# A nanobody against a YlbF family regulator, one candidate at a time

Start with a phenylalanine. It is the second of two side by side on a target helix, and it gives the site a greasy, aromatic middle. Farther along the helix the character changes and acidic side chains take over. The target is a YlbF family regulator from Pelotomaculum, perhaps only one domain of it, and the binder is a nanobody, a single antibody domain that usually binds through three loops, CDR1 to CDR3. All structures here, and all effects on binding, came out of a prediction model; none was measured at the bench.

The target chain: MSEAILNKARELGLELSNSKEFQNVREAEMRMMQNPEAQSILQEFYSLQHALQSMQAQGLPLSESQQIEFADCQKRMFNNPYINNFFQAQEKFETILDQVNKIISDFIGIGGGCGSEDECHPGHDCGCGCS

The starting nanobody: QVQLVESGGGSVQAGGSLRLSCAASGQTYIIRVVGWFRQAPGKEREGVAALDINYGLLYYADSVKGRFTVSLDNAKNTVYLQMNSLKPEDTALYYCAALSRNTRKALEEEKYRYWGQGTQVTVSA

Backbone model:
Amino acid sequence: MSEAILNKARELGLELSNSKEFQNVREAEMRMMQNPEAQSILQEFYSLQHALQSMQAQGLPLSESQQIEFADCQKRMFNNPYINNFFQAQEKFETILDQVNKIISDFIGIGGGCGSEDECHPGHDCGCGCS
Amino acid sequence: QVQLVESGGGSVQAGGSLRLSCAASGQTYIIRVVGWFRQAPGKEREGVAALDINYGLLYYADSVKGRFTVSLDNAKNTVYLQMNSLKPEDTALYYCAALSRNTRKALEEEKYRYWGQGTQVTVSA
Repeated sequence: MSEAILNKARELGLELSNSKEFQNVREAEMRMMQNPEAQSILQEFYSLQHALQSMQAQGLPLSESQQIEFADCQKRMFNNPYINNFFQAQEKFETILDQVNKIISDFIGIGGGCGSEDECHPGHDCGCGCS
Repeated sequence: QVQLVESGGGSVQAGGSLRLSCAASGQTYIIRVVGWFRQAPGKEREGVAALDINYGLLYYADSVKGRFTVSLDNAKNTVYLQMNSLKPEDTALYYCAALSRNTRKALEEEKYRYWGQGTQVTVSA
């Protein structure tokens, strides 16, 4: 296996871990875990989620009131500024990971390296994943 | 690489029910969010419902809240869309889609990378 490729992967990992976007995720998570209201909402949400998963595993139907209770808890979770900031930070960081994967794919041709549009079969095969 | 196959479409009278299935295969462990989208004739495709597998978050369009339910069967790598109290305006080609990262904008189709070919749902008056 090429040590040069692995060294570049290690350098990329270090850059990602030191990135503003990753540091924002870590900071947002820390602030969320330090906030009692955010912790309380998260505990309630995961307790409800566990209960719903247990009912589904037993083949029991979810009542409309249970669906409403879960939706209301999820709404409170997204309205909490600490939890909201954490999810926003995660979304931005995962966008960066997407962009990294796209760059790699573009260079090695997996994601869309079918050649130019003129080389695609007209009318039928141009939708084959050359994007 | 993820492949998605929808099933369960068909014709039903208004007020009826259908359950759509989205079976995932390939590298299913990378899937974070599964969404259901629909496109009625002459209209733009719109998000209907979505499930964040890792955090258990649920998303529903206002037009389907209380009528549609999304759920997951981990053992079968299958996500379901239970559609109750169907209306003629629910008639559309329904698509399953998957995303390998978390998002709070789970009903926005531009976030999704993997798509099924669709299953037709027709609701007659």

Numbering runs straight along each chain as shown, not by an antibody scheme. The opening phenylalanine is target Phe87. Phe45, Phe78 and Phe86 are also in the site, and Glu91, Glu94 and Asp98 supply the negative charge. The starting nanobody was the first working design, and the model could not place it on the target with any confidence. Until that changed, no contacts could be read for it or its variants.

1. The first candidate put glutamine in place of Gly56, in CDR2. With that edit, the binder may well bind the target less avidly, according to the prediction. Glycine has no side chain and lets a loop bend freely; glutamine adds length and polarity. Lost flexibility is a possible reason, but without a reliable pose it is only a guess. Gly56 stayed.

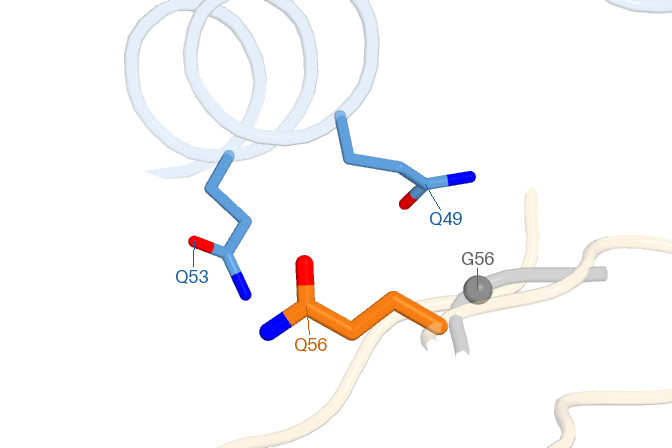
Glutamine in place of Gly56, near target residues Gln49 and Gln53, with the old side chain in gray, the new one in orange and the target's residues in blue. The close-ups each come from a single predicted structure, whose polar contacts are dashed; the text counts only contacts that most of the models share.

2. The next candidate paired valine in place of Tyr55, in CDR2, with lysine in place of Arg101, in CDR3. Relative to the working design, the pair was predicted to weaken the association with the target. Valine gives up tyrosine's ring and hydroxyl, while lysine keeps arginine's positive charge. The edits came together and no contacts were available, so neither can be blamed. Both were dropped.

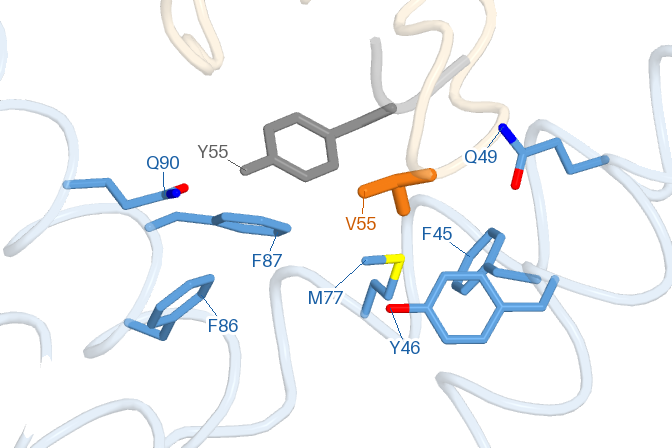
Valine in place of Tyr55, with target residues Phe45, Tyr46, Gln49, Met77, Phe86, Phe87 and Gln90.

3. Here valine took the place of Asn54, in CDR2, and lysine the place of Arg113, in CDR3. The predicted effect of this pair on binding was null. The first edit swaps a polar side chain for a nonpolar one; the second preserves positive charge. With no dependable pose, the contacts could not say whether both were harmless or one offset the other. The working design was unchanged.

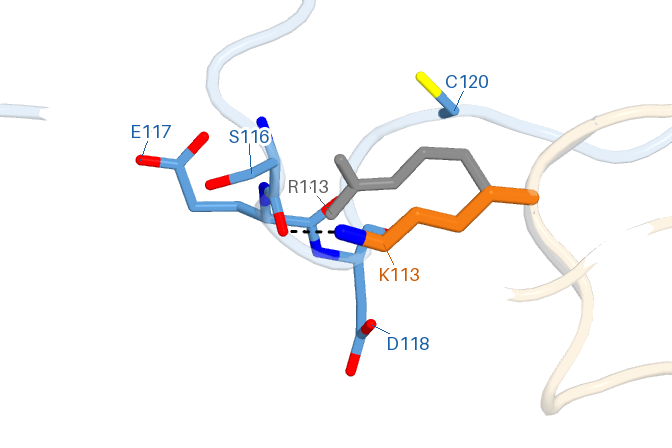
Lysine in place of Arg113, with the old binder laid onto the new pose, near target residues Ser116, Glu117, Asp118 and Cys120.

4. This candidate carried leucine in place of Tyr55 and phenylalanine in place of Leu58, both in CDR2. Its predicted binding trailed that of the working design. One edit removed an aromatic ring and the other added one three positions along, so the loop's ring count held steady while its shape changed. The missing pose left the cause open, and neither edit was kept.

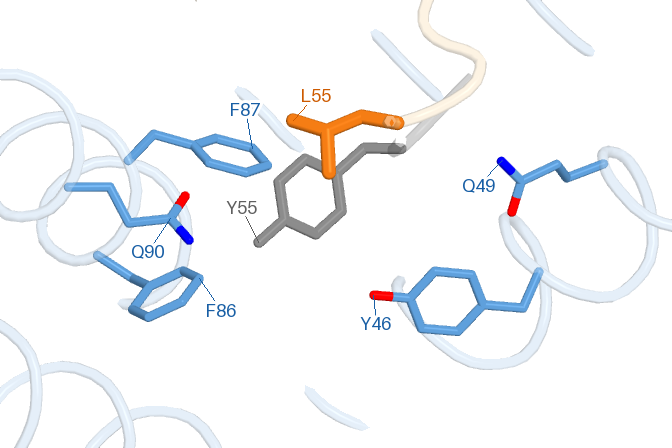
Leucine in place of Tyr55, with target residues Tyr46, Gln49, Phe86, Phe87 and Gln90.

5. Two more CDR2 edits followed: threonine in place of Asn54 and glutamate in place of Tyr59. Judged against the working design, this variant's hold on the target was predicted to be looser. Glutamate discards an aromatic ring and brings negative charge to a site that already has plenty, which may be why, though threonine came along and no contacts could confirm it. Asn54 and Tyr59 remained.

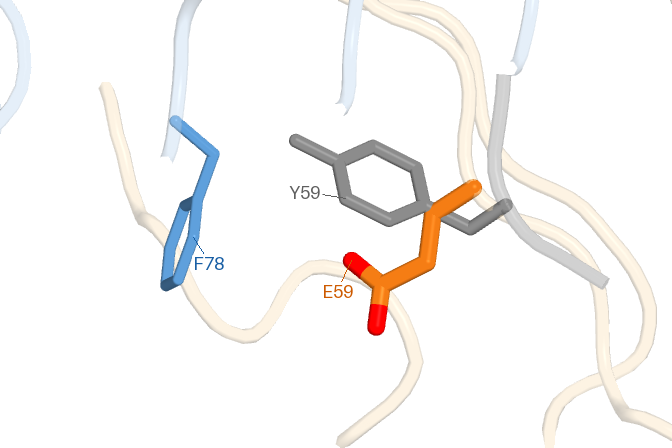
Glutamate in place of Tyr59, beside target residue Phe78.

6. Arginine in place of Tyr55 was tried alone. For this binder, the edit was predicted to be binding-neutral. That is a large change of character, from an aromatic side chain to a long, charged one. Since the working design still had no trustworthy pose, the result says little about what position 55 would do in a settled interface. Tyr55 stayed.

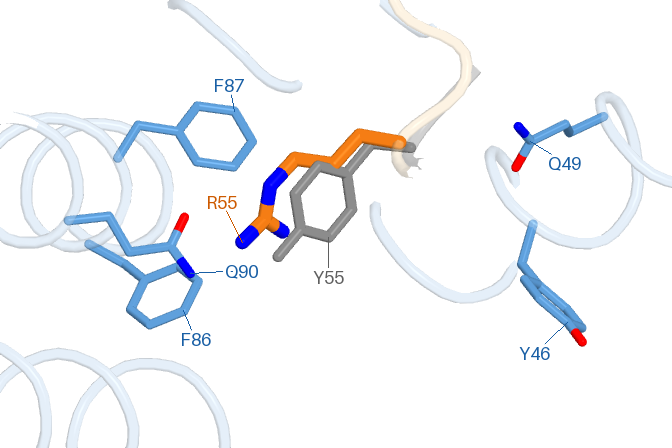
Arginine in place of Tyr55, with target residues Tyr46, Gln49, Phe86, Phe87 and Gln90.

7. This candidate combined isoleucine in place of Leu57, in CDR2, with lysine in place of Arg101, in CDR3. With these edits, the binder may well bind the target less avidly, the model suggested. Isoleucine has the same atoms as leucine, but branches closer to the backbone. Lysine at 101 had now appeared in two weaker candidates, each time with a partner, so its own share was still unknown. Neither edit went forward.

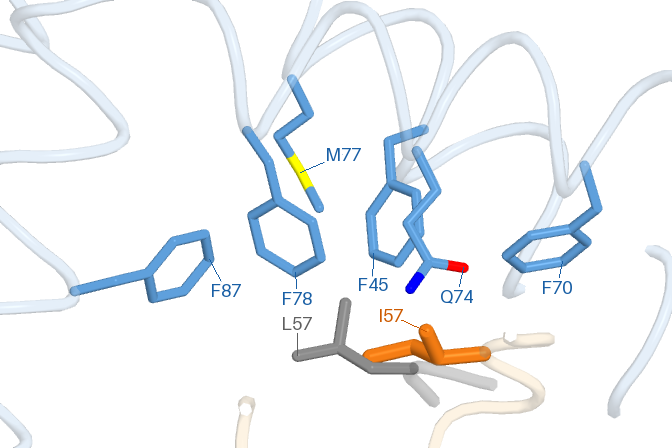
Isoleucine in place of Leu57, with target residues Phe45, Phe70, Gln74, Met77, Phe78 and Phe87.

8. Both edits in this candidate were in CDR3: tyrosine in place of Arg101 and methionine in place of Arg104. Relative to the working design, the pair was predicted to strengthen the association with the target by a large margin. A confident pose now appeared. Tyr101 lay against Glu91, Glu94 and Asp98, and Met104 nestled among Phe78, Asn84 and Phe87. A flexible, nonpolar side chain plausibly suits those phenylalanines better than a charged one, but the gain belongs to the pair. Both edits were carried forward.

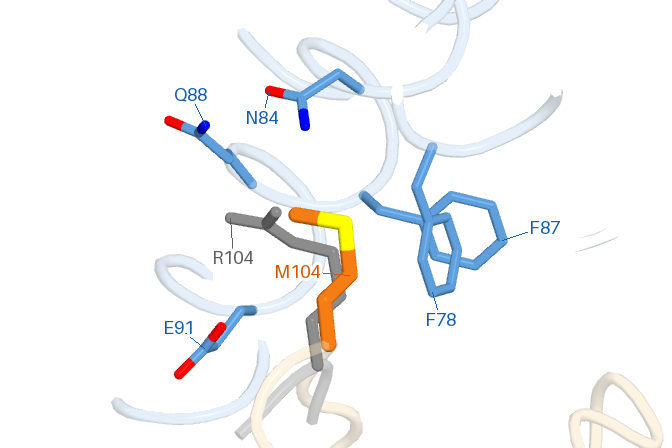
Methionine in place of Arg104, with target residues Phe78, Asn84, Phe87, Gln88 and Glu91.

9. Next came tyrosine in place of Thr103 and arginine in place of Tyr114, both in CDR3. The predicted effect on binding was unfavorable. Thr103 had been hydrogen-bonded to Glu91; Tyr103 only grazed it. Arg114 gained a salt bridge with Asp98, where Tyr114 had made slight contact with Asn101. Elsewhere, Asn102 lost its hydrogen bond to Glu94 and Lys111 its salt bridge with Glu91. One new charge pair probably did not repay those losses. The edits were set aside.

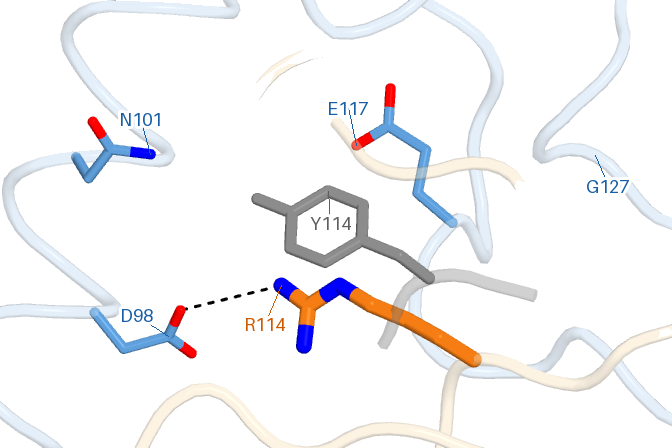
Arginine in place of Tyr114, with target residues Asp98, Asn101, Glu117 and Gly127.

10. This candidate placed lysine in place of Asn54 and methionine in place of Leu57, both in CDR2. Its predicted binding surpassed that of the working design. Lys54 made only faint contact with Gln49 and Gln90, where Asn54 had made none that lasted. Met57 kept Leu57's packing against Gln74, Phe78 and Phe87, traded Phe45 for Met77, and may have fitted the patch well because methionine is flexible. The whole pose shifted: Arg32 gained a salt bridge with Glu94, while Asn102 lost contacts with Gln90 and Glu94. The credit stays shared, and both edits joined the working design.

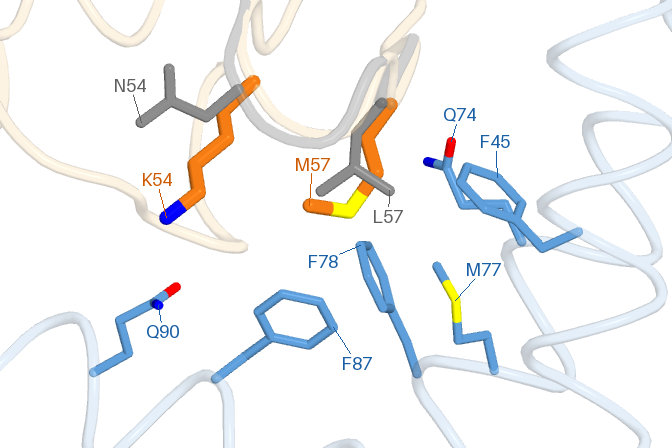
Methionine in place of Leu57 and lysine in place of Asn54, with target residues Phe45, Gln74, Met77, Phe78, Phe87 and Gln90.

11. Serine in place of Tyr59, in CDR2, came with valine in place of Met104, in CDR3. Judged against the working design, this variant's hold on the target was predicted to be far looser. Tyr59 had rested on Phe78, and Met104 on Phe78, Asn84 and Phe87; with both replaced, the confident pose vanished. Serine has no ring and valine is shorter than methionine, so a thinner nonpolar contact is the likely reason. The two shares cannot be separated. Tyr59 and Met104 stayed.

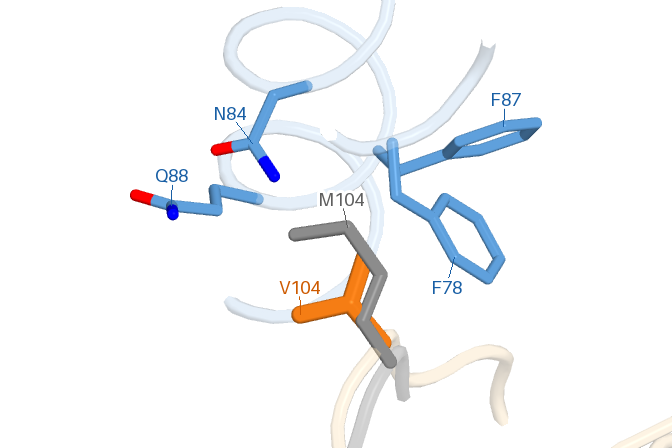
Valine in place of Met104, with target residues Phe78, Asn84, Phe87 and Gln88.

12. Glutamine in place of Leu58, in CDR2, was a single edit. For this binder, it was predicted to be binding-neutral. Gln58 still packed against Phe70, and its backbone still hydrogen-bonded to Gln74, as Leu58's had. Those retained contacts probably explain the level result, even though Arg32 lost its salt bridge with Glu94 and Asn102 gained packing on Gln90. Leu58 was retained.

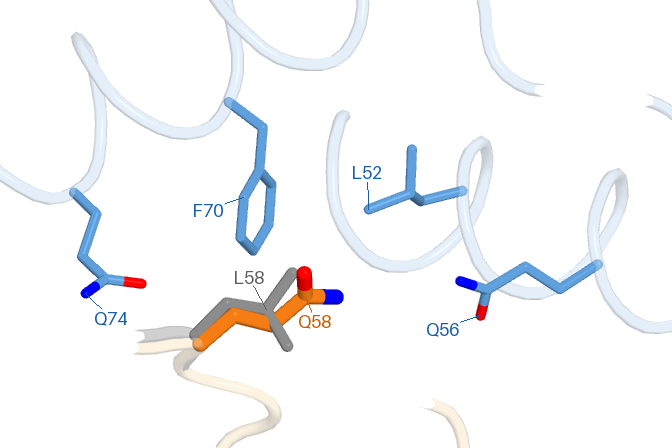
Glutamine in place of Leu58, with target residues Leu52, Gln56, Phe70 and Gln74.

13. Tyrosine in place of Thr103 now came back alone. With this edit, the binder may well bind the target less avidly, again by prediction. Thr103 had both packed against Glu91 and hydrogen-bonded to it; Tyr103 only brushed it. Lys111 lost its salt bridge with the same glutamate, and Met104 its packing on Asn84. Tyrosine's bulk is a reasonable suspect. Thr103 kept its place.

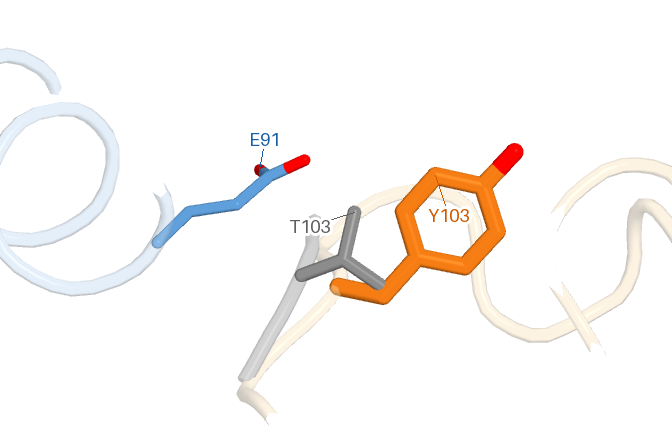
Tyrosine in place of Thr103, beside target residue Glu91.

14. Two neighbors in CDR3 changed together: tyrosine in place of Asn102 and asparagine in place of Thr103. Relative to the working design, the pair was predicted to weaken the association with the target severely. Tyr102 gained packing on Phe87 and kept the backbone hydrogen bond to Glu94. Asn103 still packed on Glu91 but lost its hydrogen bond, and the salt bridge from Lys111 to Glu91 went too. Weaker engagement of Glu91 may have contributed, though it hardly accounts for so large a drop. Neither edit survived.

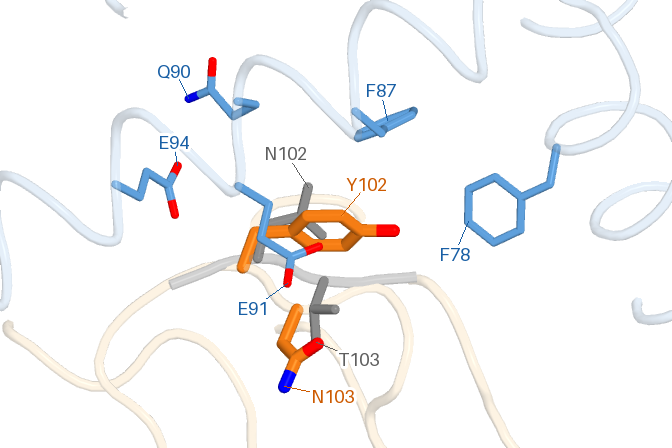
Tyrosine in place of Asn102 and asparagine in place of Thr103, with target residues Phe78, Phe87, Gln90, Glu91 and Glu94.

15. This candidate joined phenylalanine in place of Tyr55, in CDR2, to glutamine in place of Met104, in CDR3. The predicted effect on binding was unfavorable. Phe55 kept its backbone hydrogen bond to Gln49 and packed on Phe86 and Phe87, but lost the hydrogen bond and packing Tyr55 had shared with Gln90. Gln104 gained a hydrogen bond to Asn84 and lost packing on Phe87; Lys111 again let go of Glu91. A missing hydroxyl at 55 and a more polar side chain at 104 could each have hurt. The working design stood.

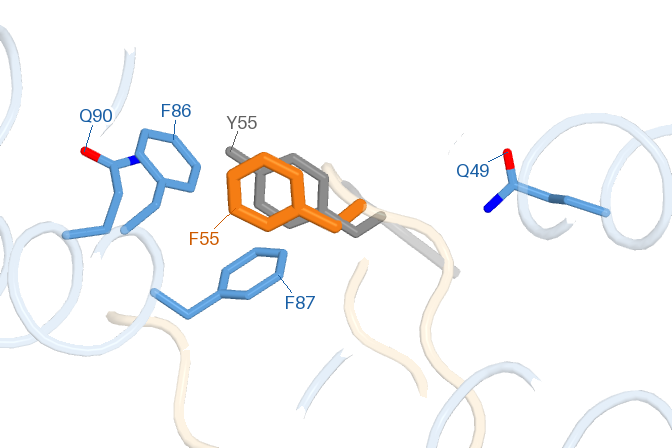
Phenylalanine in place of Tyr55, with target residues Gln49, Phe86, Phe87 and Gln90.

16. Phenylalanine went in at two CDR3 positions, in place of Tyr112 and in place of Tyr114. Predicted binding resembled that of the working design. Tyr112 had no steady contact with the target and Tyr114 only a light one, with Asn101 and Gly112. After the edits neither position held any lasting contact. The two hydroxyls were probably doing little here. The tyrosines were left in place.

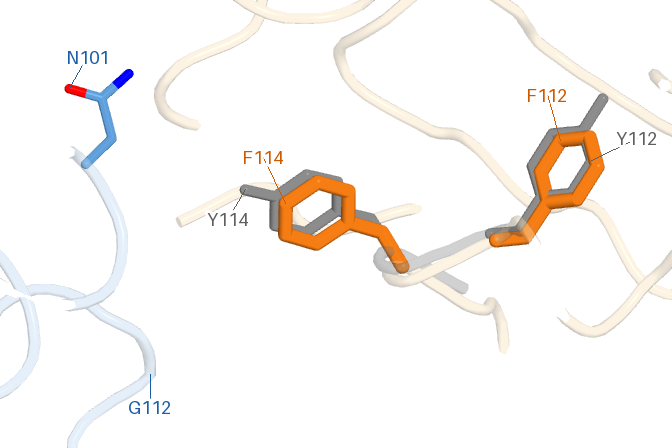
Phenylalanine in place of Tyr114 and of Tyr112, with target residues Asn101 and Gly112.

17. Threonine in place of Asn102, in CDR3, was tested alone. Judged against the working design, this variant's hold on the target was predicted to be firmer. The backbone hydrogen bond to Glu94 remained, and Thr102 added packing on Phe87. Tyr102 had made that same contact in a much weaker candidate, so the contact cannot be the whole story; threonine's small, partly nonpolar side chain may simply fit better. Thr102 was carried forward.

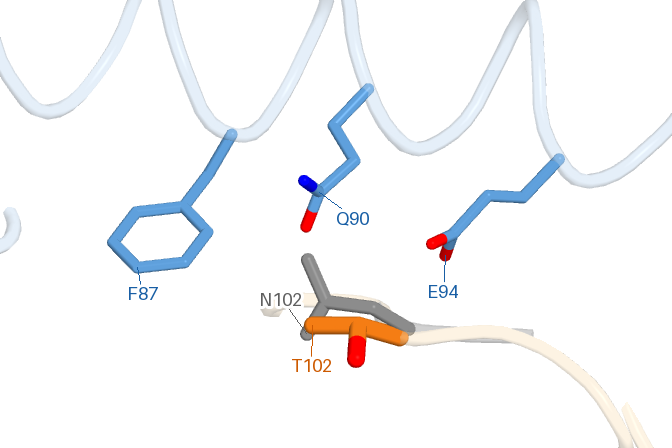
Threonine in place of Asn102, with target residues Phe87, Gln90 and Glu94.

18. Glycine replaced two residues at once, in place of Ile30, in CDR1, and in place of Ser100, in CDR3. For this binder, the pair was predicted to be binding-neutral. Ile30 had scarcely met Asn101, and that contact disappeared. Ser100 had been hydrogen-bonded to Asp98; Gly100 only skimmed Asp98 and Glu94. Thr102 moved its packing from Phe87 to Gln90 and Glu94, which may have made up for the loss. Ile30 and Ser100 remained.

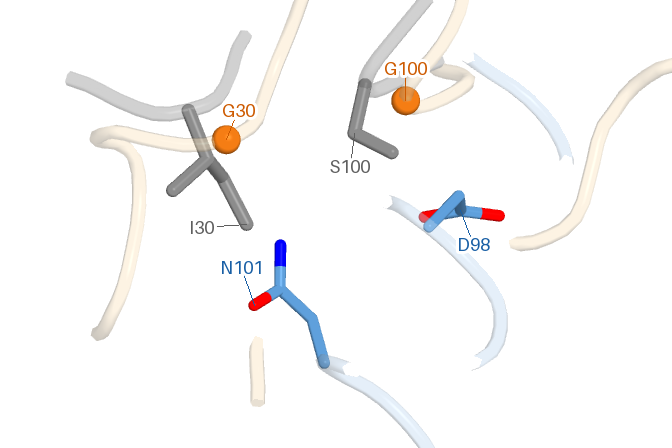
Glycine in place of Ser100 and of Ile30, with target residues Asp98 and Asn101.

The best design overall was therefore the one carrying Lys54, Met57, Tyr101, Thr102 and Met104. It was predicted to bind far better than the starting nanobody, with a confident interface.

The final nanobody: QVQLVESGGGSVQAGGSLRLSCAASGQTYIIRVVGWFRQAPGKEREGVAALDIKYGMLYYADSVKGRFTVSLDNAKNTVYLQMNSLKPEDTALYYCAALSYTTMKALEEEKYRYWGQGTQVTVSA

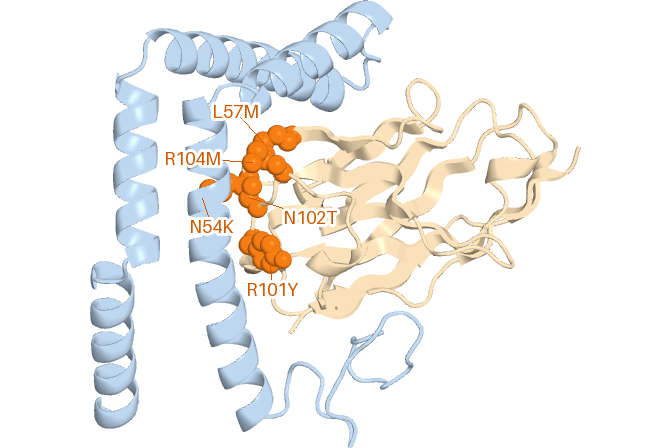
The whole final complex, with the target in pale blue, the binder in pale orange and the side chains that differ from the start as orange spheres.

What, then, does this target want from a binder? Around Phe78 and Phe87, the predictions favor nonpolar side chains with some reach: methionine at 57 and 104, with the ring of Tyr59 alongside. Valine and glutamine at 104, and serine and glutamate at 59, all appeared in weaker candidates, though always with a partner edit. Tyr55 is best kept for its contacts with Phe87 and Gln90, although arginine there looked neutral before a pose existed.

Along Glu91, Glu94 and Asp98, the predictions favor a small threonine at 103, and here the case against tyrosine is clean, because it was tested alone. Threonine at 102 also earned its place alone. Tyr101 lies across all three acids, but its gain cannot be separated from that of Met104. Lys111 and Arg113 supply positive charge, to Glu91 and Asp98 respectively. Neither Lys111 nor its removal was tested directly, yet its salt bridge disappeared in several of the weaker candidates, so it is worth protecting.

Some positions look forgiving: 58 accepted glutamine, and the paired changes at 112 and 114, and at 30 and 100, made no predicted difference. Gly56 is better left alone. Above all, the predictions advise against bulk at 103, against trading away nonpolar contact near Phe78 and Phe87, and against adding negative charge to a site already rich in it, though that last caution rests on one paired candidate and general chemistry.